The target is the arsenic resistance operon regulator.

Target sequence: MADLTPVMLCKCLADDTRLSAVMLLSRFGEVCVCDLVSALSLPQSTVSRHLAQLRSCGIVQDRRAGQWVHYRLSETMPDWAFAVISQLTGAAAASRGALLKRAANCC

Starting minibinder sequence: SNEAEEEYQKLLEEADKAVASIKSEKEANAFLRILLALIFAKKAYPDDPKLKGIKELAIKYAYRVKKYADEKEFEKLINA

Here is the predicted structure of the unmutated complex.
Amino acid sequence: MADLTPVMLCKCLADDTRLSAVMLLSRFGEVCVCDLVSALSLPQSTVSRHLAQLRSCGIVQDRRAGQWVHYRLSETMPDWAFAVISQLTGAAAASRGALLKRAANCC
Amino acid sequence: SNEAEEEYQKLLEEADKAVASIKSEKEANAFLRILLALIFAKKAYPDDPKLKGIKELAIKYAYRVKKYADEKEFEKLINA
Repeated sequence: MADLTPVMLCKCLADDTRLSAVMLLSRFGEVCVCDLVSALSLPQSTVSRHLAQLRSCGIVQDRRAGQWVHYRLSETMPDWAFAVISQLTGAAAASRGALLKRAANCC
Repeated sequence: SNEAEEEYQKLLEEADKAVASIKSEKEANAFLRILLALIFAKKAYPDDPKLKGIKELAIKYAYRVKKYADEKEFEKLINA
């Protein structure tokens, strides 16, 4: 998506699963899809659907390494969008401590 | 000027769709937190054209979800 808007960002991030996934990518950089599934503690099909939605919004990008798919925040996101995500990640850390502990053990 | 007004109206239409489905405290609080983050992004990048009018928009749509929202979340946004 070439032209991310503030409202598109809000719409794409207004879901607990998508926000948690973005928080993990912001904190840990590039993460394999299997580690995201483990950290989020959700079915793989649910996680994959949300990652596809984030990719469609232009918030994340994938990279294939052999048979594994990795995700990271999109390198083409504008600076204001990264600032939004940084703010959300900071605010969410206290309420998502268990998520962060699981991700640290995998990554 | 007409291009800027058209872009702003398009943003309002997107925002209307986003808030139409918000019916729970969980959804409203999540939406308010994102709107607050946009206000802080506007403070960090005040001249970015993508953020034009974003504070006024955030306040408008915060009121649209107020009845579902945690009062402290709403007050954080309004006082930002």

All structures here are computed, so every effect on binding is a prediction rather than a measurement.

## Mutant 1: positions 48 and 57

What does Asp48Ser+Leu57Tyr do to the starting binder, our first reference?

Prediction: Binding is greatly reduced. In the reference, loop residue Asp48 grazes target Trp80, and Leu57 in helix 3 rests on target Val7. The mutant cannot be placed reliably on the target, and neither mutation can be blamed individually.

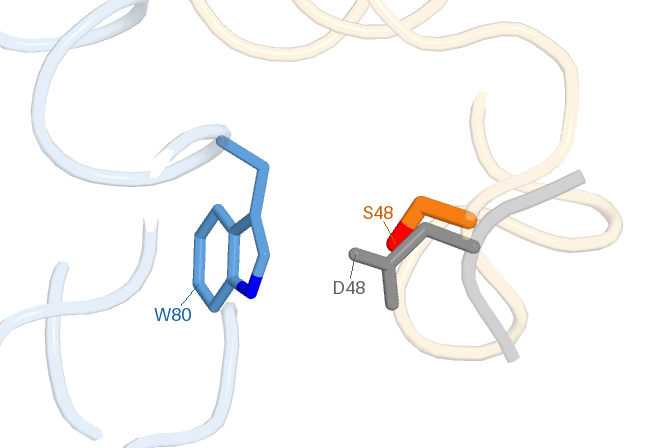
Asp48Ser beside target Trp80, with the old side chain gray, the new one orange and target residues blue. Here and below, any dashes link polar atoms that lie close in one sampled model; the text counts only contacts that most of the models share.

## Mutant 2: positions 38, 41, 51 and 54

How does Leu38Ala+Ala41Ile+Leu51Lys+Ile54Arg fare?

Prediction: It binds far more weakly, with no dependable model of the complex. The binder's Leu38, Leu51 and Ile54 together cover target Pro6, Cys10, Trp80 and Val84, with Ala41 nearby. Shrinking one hydrophobic side chain and giving two others a charge probably spoils this nonpolar patch.

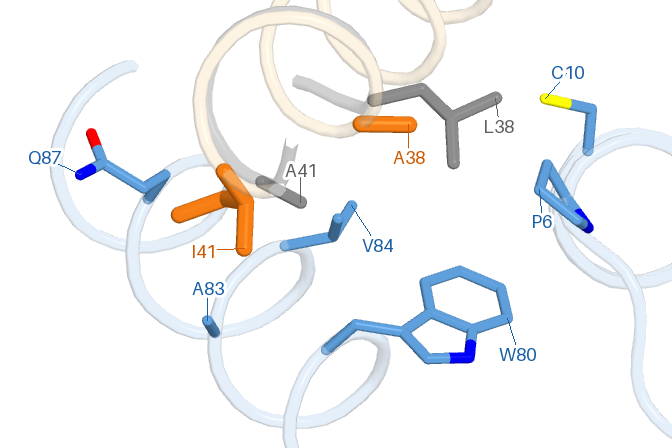
Leu38Ala and Ala41Ile near target Pro6, Cys10, Trp80 and Val84.

## Mutant 3: position 11

What happens with Leu11Lys in helix 1?

Prediction: Binding is reduced. Leu11 lies against target Val7, and a charged lysine may be a poorer partner for valine, although its own contacts are uncertain.

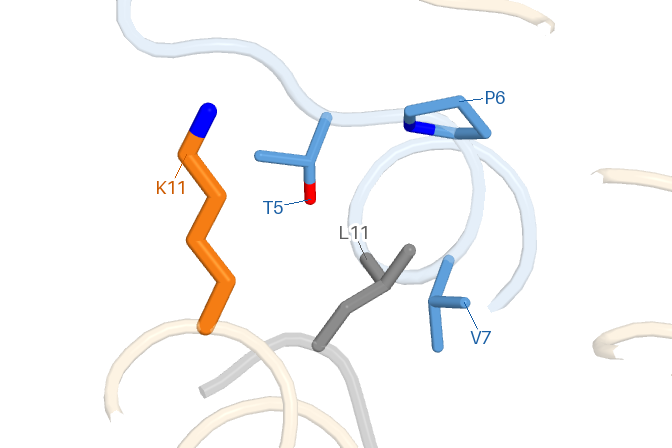
Leu11Lys beside target Thr5, Pro6 and Val7.

## Mutant 4: positions 51 and 54

What is the effect of Leu51Tyr+Ile54Val?

Prediction: Binding drops sharply, and no clear binding arrangement emerges. Leu51 in the binder's loop meets target Trp80, while Ile54 in helix 3 meets target Pro6. Both replacements remain largely hydrophobic, which suggests that shape matters too.

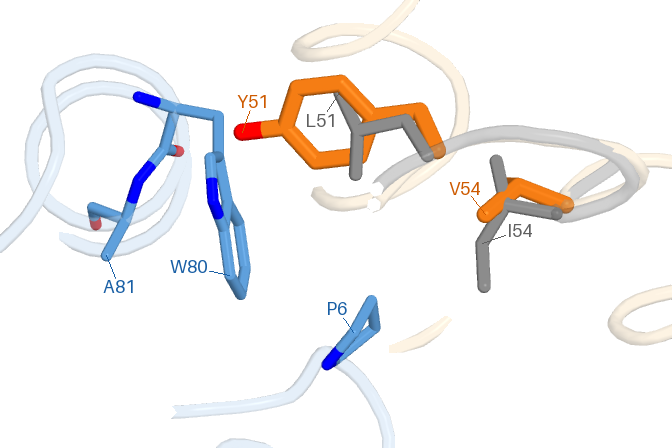
Leu51Tyr+Ile54Val laid onto the reference pose, near target Pro6, Trp80 and Ala81.

## Mutant 5: position 34

How does a larger side chain, Ile34Trp, perform in helix 2?

Prediction: The mutant binds much more weakly. Ile34 nestles among target Cys10, Leu13, Ala14 and Leu88. Tryptophan is plausibly too bulky for that space, though the modeled complex is too uncertain to confirm a clash.

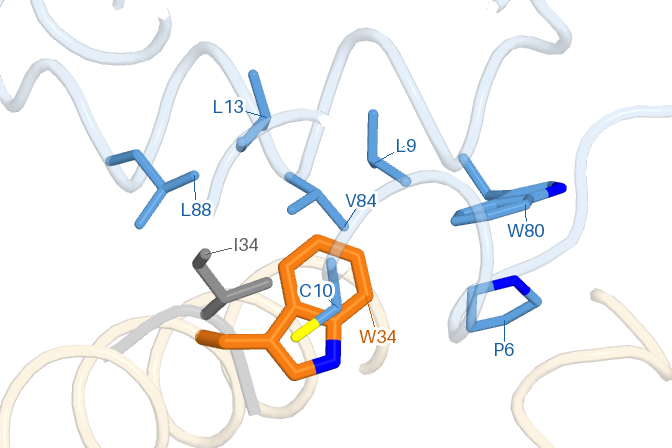
Ile34Trp with nearby target residues, including Cys10, Leu13 and Leu88.

## Mutant 6: positions 36 and 50

What comes of Leu36Ala+Lys50His?

Prediction: Binding is essentially unchanged, so the reference stays. Binder position 36 makes no lasting target contact either way. In the loop, His50 loses the lysine's salt bridge to target Asp3 but still leans on target Trp80, suggesting that this charge pair is dispensable.

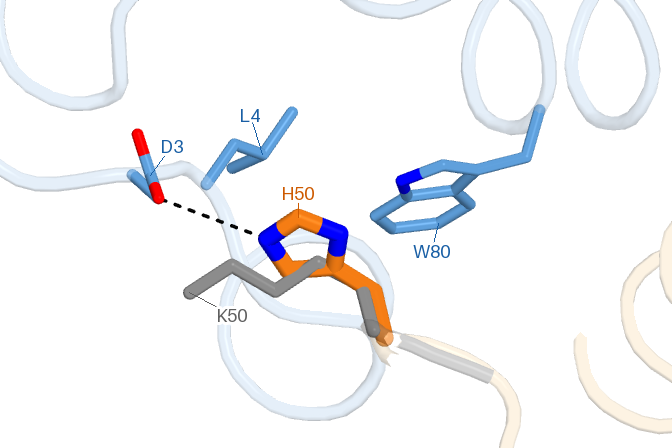
Lys50His near target Asp3, Leu4 and Trp80.

## Mutant 7: position 38

What does Leu38Gly do in helix 2?

Prediction: Binding is greatly reduced, leaving no trustworthy complex. Leu38 reaches target Pro6, Cys10, Trp80 and Val84, bridging two target helices. Glycine has no side chain to fill that space and may also loosen the binder's helix.

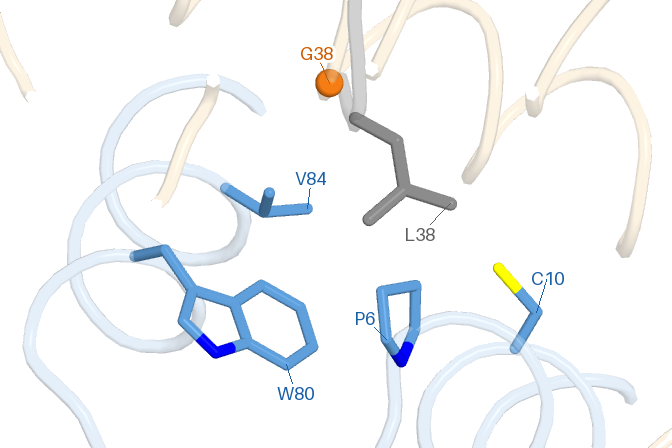
Leu38Gly facing target Pro6, Cys10, Trp80 and Val84.

## Mutant 8: positions 15, 34, 37 and 57

How does Ala15Tyr+Ile34Met+Ala37Leu+Leu57Gly compare with the reference?

Prediction: It binds far more weakly, and its placement is unclear. The binder's Ala15 and Leu57 originally touch target Val7, while Ala37 fits against target Val84, Gln87 and Leu88, a turn from binder Ile34. Crowding and lost packing are both possible, but the mutations cannot be separated.

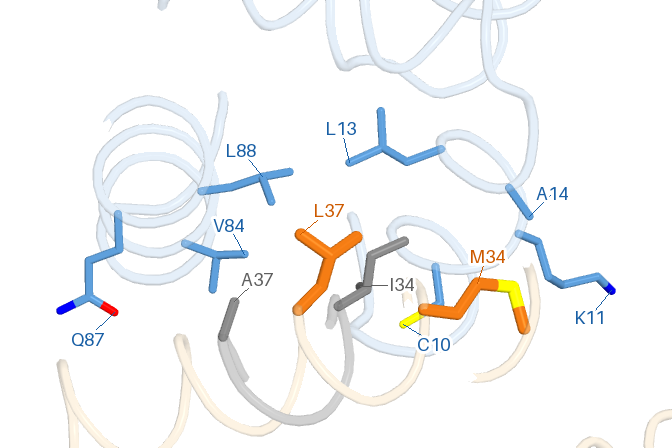
Ile34Met and Ala37Leu near target Cys10, Leu13, Val84, Gln87 and Leu88.

## Mutant 9: position 44

What follows from Ala44Lys at the end of helix 2?

Prediction: Binding is improved, and this mutant becomes the reference. Ala44 has no consistent target contact, and Lys44 only brushes target Ala83. So light a touch does not explain the gain.

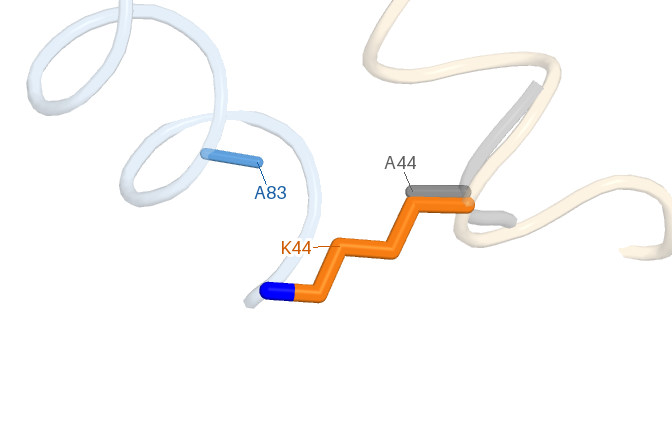
Ala44Lys beside target Ala83.

## Mutant 10: position 45

What about Tyr45His in the adjoining loop?

Prediction: Binding falls steeply. Tyr45 lies against target Asp79 and Trp80. The smaller, more polar histidine ring may cover them less well, though there is no reliable structure to check.

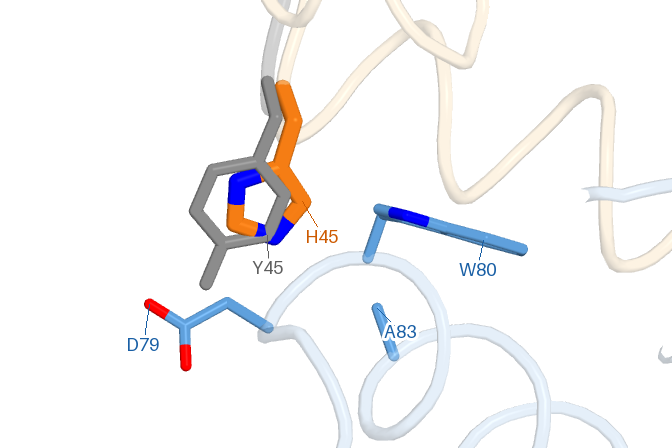
Tyr45His near target Asp79, Trp80 and Ala83.

## Mutant 11: positions 15 and 41

How does the binder respond to Ala15Trp+Ala41Trp?

Prediction: It binds much more weakly, with no convincing fit. The binder's Ala15 contacts target Val7, and Ala41 skims target Trp80, Ala83 and Val84. At least one site probably lacks room for tryptophan.

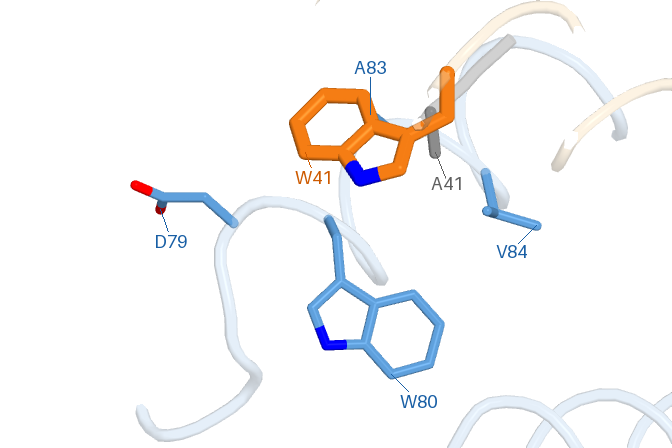
Ala41Trp facing target Asp79, Trp80, Ala83 and Val84.

## Mutant 12: position 14

What does removing a charge from helix 1 with Glu14Gln do?

Prediction: Binding is reduced. Gln14 keeps the contact with target Val7 but loses the hydrogen bond to target Thr5. A carboxylate is a stronger acceptor than an amide, which may account for the difference.

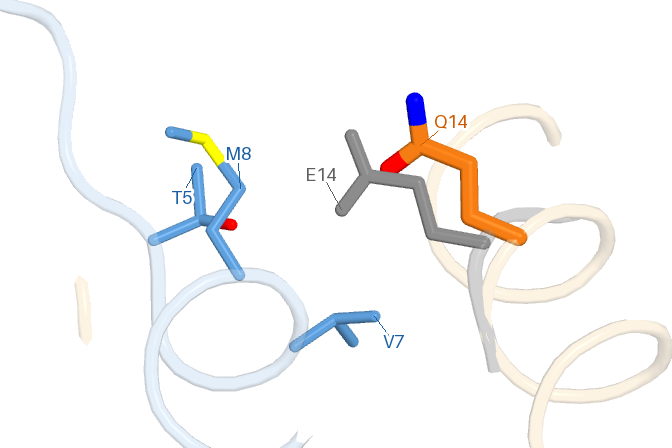
Glu14Gln beside target Thr5, Val7 and Met8.

## Mutant 13: position 50

What happens when Lys50Arg exchanges one positive side chain for another?

Prediction: The mutant binds more weakly. In the current reference, Lys50 rests on target Trp80. Arg50 keeps that contact and also touches target Asp3, without a salt bridge, so the contacts leave the loss unexplained.

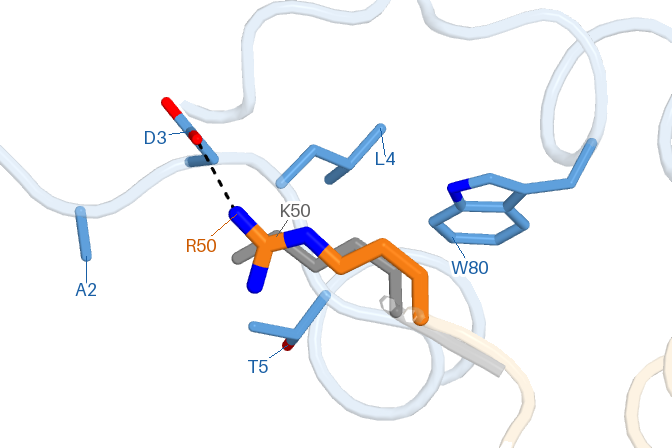
Lys50Arg near target Asp3, Leu4, Thr5 and Trp80.

## Mutant 14: positions 11, 41, 50 and 54

How does Leu11Gln+Ala41Ser+Lys50Arg+Ile54Asn fare?

Prediction: Binding is improved, and all four mutations enter the reference. Gln11 trades leucine's contact with target Val7 for a hydrogen bond to target Thr5 and contact with Met8. Arg50 leaves target Trp80 for Pro78 and a salt bridge with Asp3. Ser41 grazes target Val84, and Asn54 stays on target Pro6.

Elsewhere, the binder's Tyr8 and Leu12 now cover target Val7, while Glu14 moves from that valine to target Lys11. No single mutation can take the credit. Lys50Arg was unfavorable alone, so the others may alter or outweigh its effect.

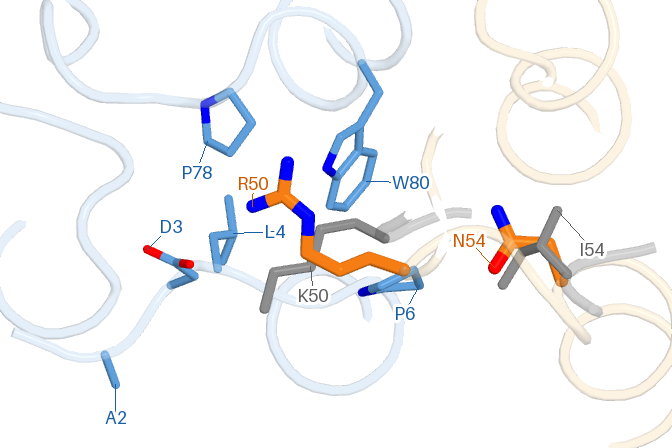
Lys50Arg and Ile54Asn near target Asp3, Pro6, Pro78 and Trp80.

## Mutant 15: position 30

What is the effect of Ala30Leu in helix 2?

Prediction: Binding is greatly reduced. Ala30 just reaches target Leu19, whereas Leu30 presses on target Ala14 and Asp15. The binder shifts, and its Tyr8 and Leu12 lose target Val7. The extra bulk seems to push it out of a better fit.

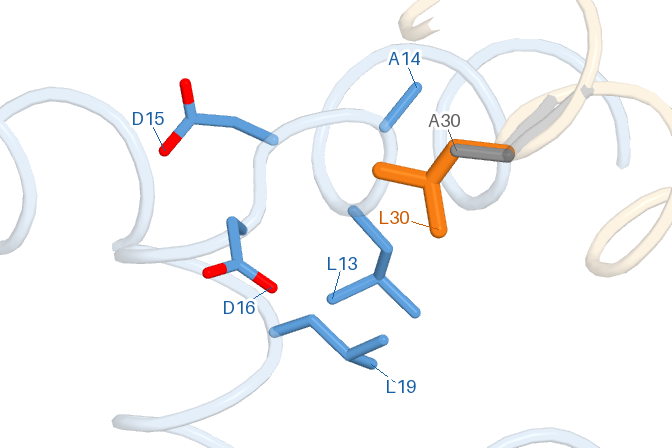
Ala30Leu near target Ala14, Asp15 and Leu19, with the old binder laid onto the new pose.

## Mutant 16: position 15

And the same substitution in helix 1, Ala15Leu?

Prediction: This mutant binds more tightly and becomes the reference. Ala15 by now contacts only target Lys11, while Leu15 spans target Val7, Cys10 and Lys11. Other contacts come and go, but leucine probably helps by covering nonpolar surface beyond alanine's reach.

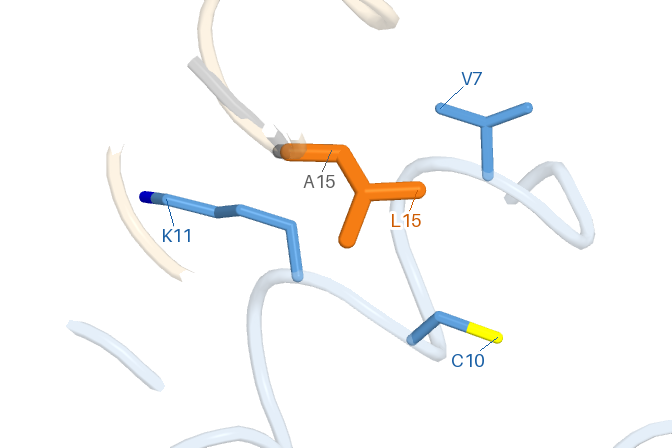
Ala15Leu facing target Val7, Cys10 and Lys11.

## Mutant 17: positions 11 and 51

What do two aromatic rings, Gln11Tyr+Leu51Phe, bring?

Prediction: Binding is much reduced, and the binder's position becomes uncertain. Gln11 hydrogen-bonds to target Thr5 and touches Val7 and Met8, while the binder's Leu51 sits on target Trp80. Losing that bond or accommodating either ring could be responsible.

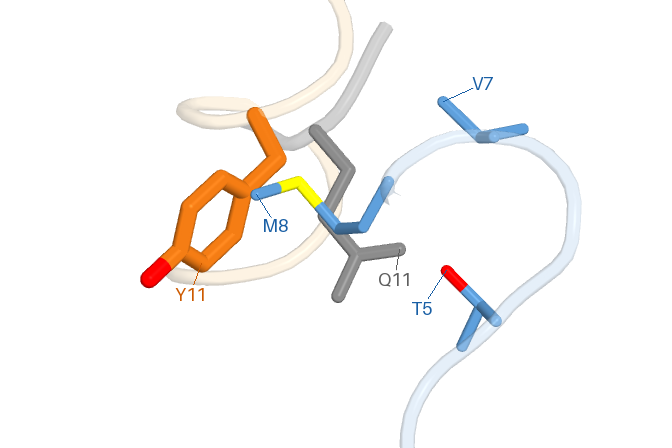
Gln11Tyr laid onto the reference pose, beside target Thr5, Val7 and Met8.

## Mutant 18: positions 50 and 54

How does Arg50Ser+Asn54Ile compare?

Prediction: Binding is improved, and both mutations are kept. Arg50, now salt-bridged to target Asp79, gives way to a serine touching target Trp80. The restored Ile54 meets target Pro6 as asparagine did, but with a nonpolar side chain. The binder's Ser41 also gains a hydrogen bond to the backbone of target Trp80, and Leu38 gains contact with target Val84. Snugger packing may outweigh the lost salt bridge, though neither mutation is tested alone.

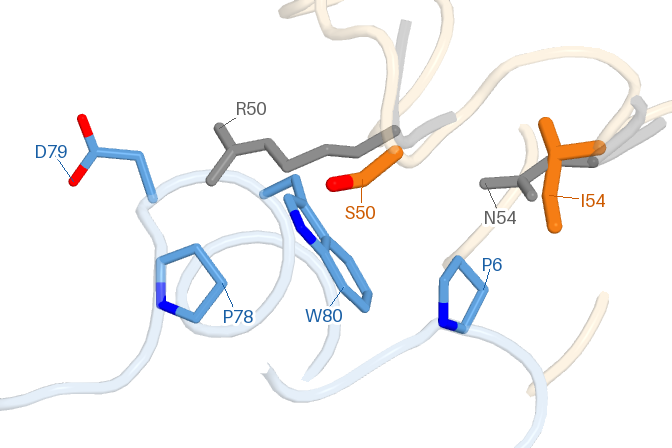
Arg50Ser+Asn54Ile near target Pro6, Pro78, Asp79 and Trp80.

## Mutant 19: position 15

What does Leu15Ala do in this background?

Prediction: Binding is reduced, so leucine stays. Ala15 only skims target Val7 and Lys11 and loses target Cys10, supporting the idea that leucine's reach matters.

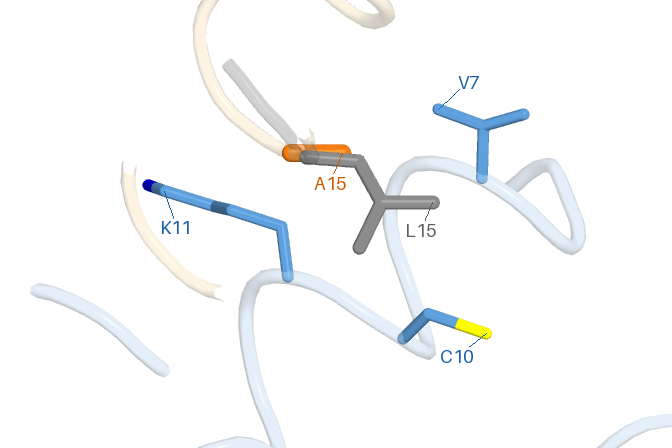
Leu15Ala facing target Val7, Cys10 and Lys11.

## What this target wants

The best design is mutant 18, predicted to bind far more tightly than the start. It carries Leu11Gln+Ala15Leu+Ala41Ser+Ala44Lys+Lys50Ser.

Final sequence: SNEAEEEYQKQLEELDKAVASIKSEKEANAFLRILLALIFSKKKYPDDPSLKGIKELAIKYAYRVKKYADEKEFEKLINA

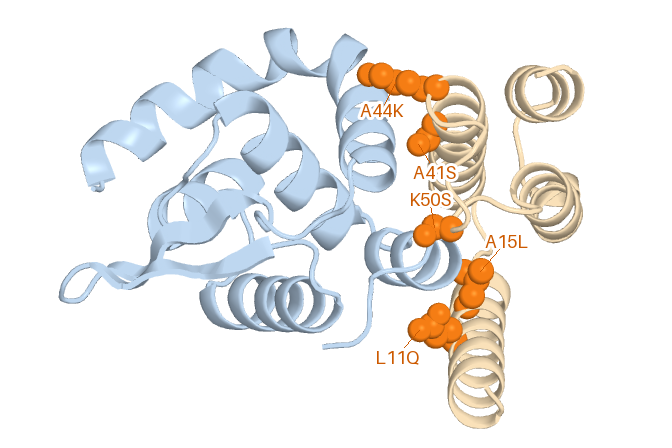
The final complex, with the target pale blue, the binder pale orange and side chains that differ from the start as orange spheres.

The predictions favor a hydrophobic center of medium-sized side chains. The binder's Leu15 covers target Val7 and Cys10, Ile34 meets target Cys10, Leu13 and Leu88, and Leu38 spans target Pro6, Trp80 and Val84. They also favor the binder's Tyr45 against target Trp80. Binder Leu51 and Ile54 extend this surface, although both are varied only in combinations.

Around the center, the favored binder places polar groups for hydrogen bonds: Gln11 to target Thr5, and Ser41 to the backbone of target Trp80. It keeps Glu14, Lys44 and an untested salt bridge from Lys26 to target Asp16. Binder position 50 appears not to need a charge.

The predictions argue against removing the binder's Leu38 side chain, shortening Leu15, or using lysine at 11, leucine at 30, tryptophan at 34 or histidine at 45. Combinations that put aromatic rings at 11, 15, 41, 51 or 57 also fare poorly, so added bulk seems useful only where it matches the available space.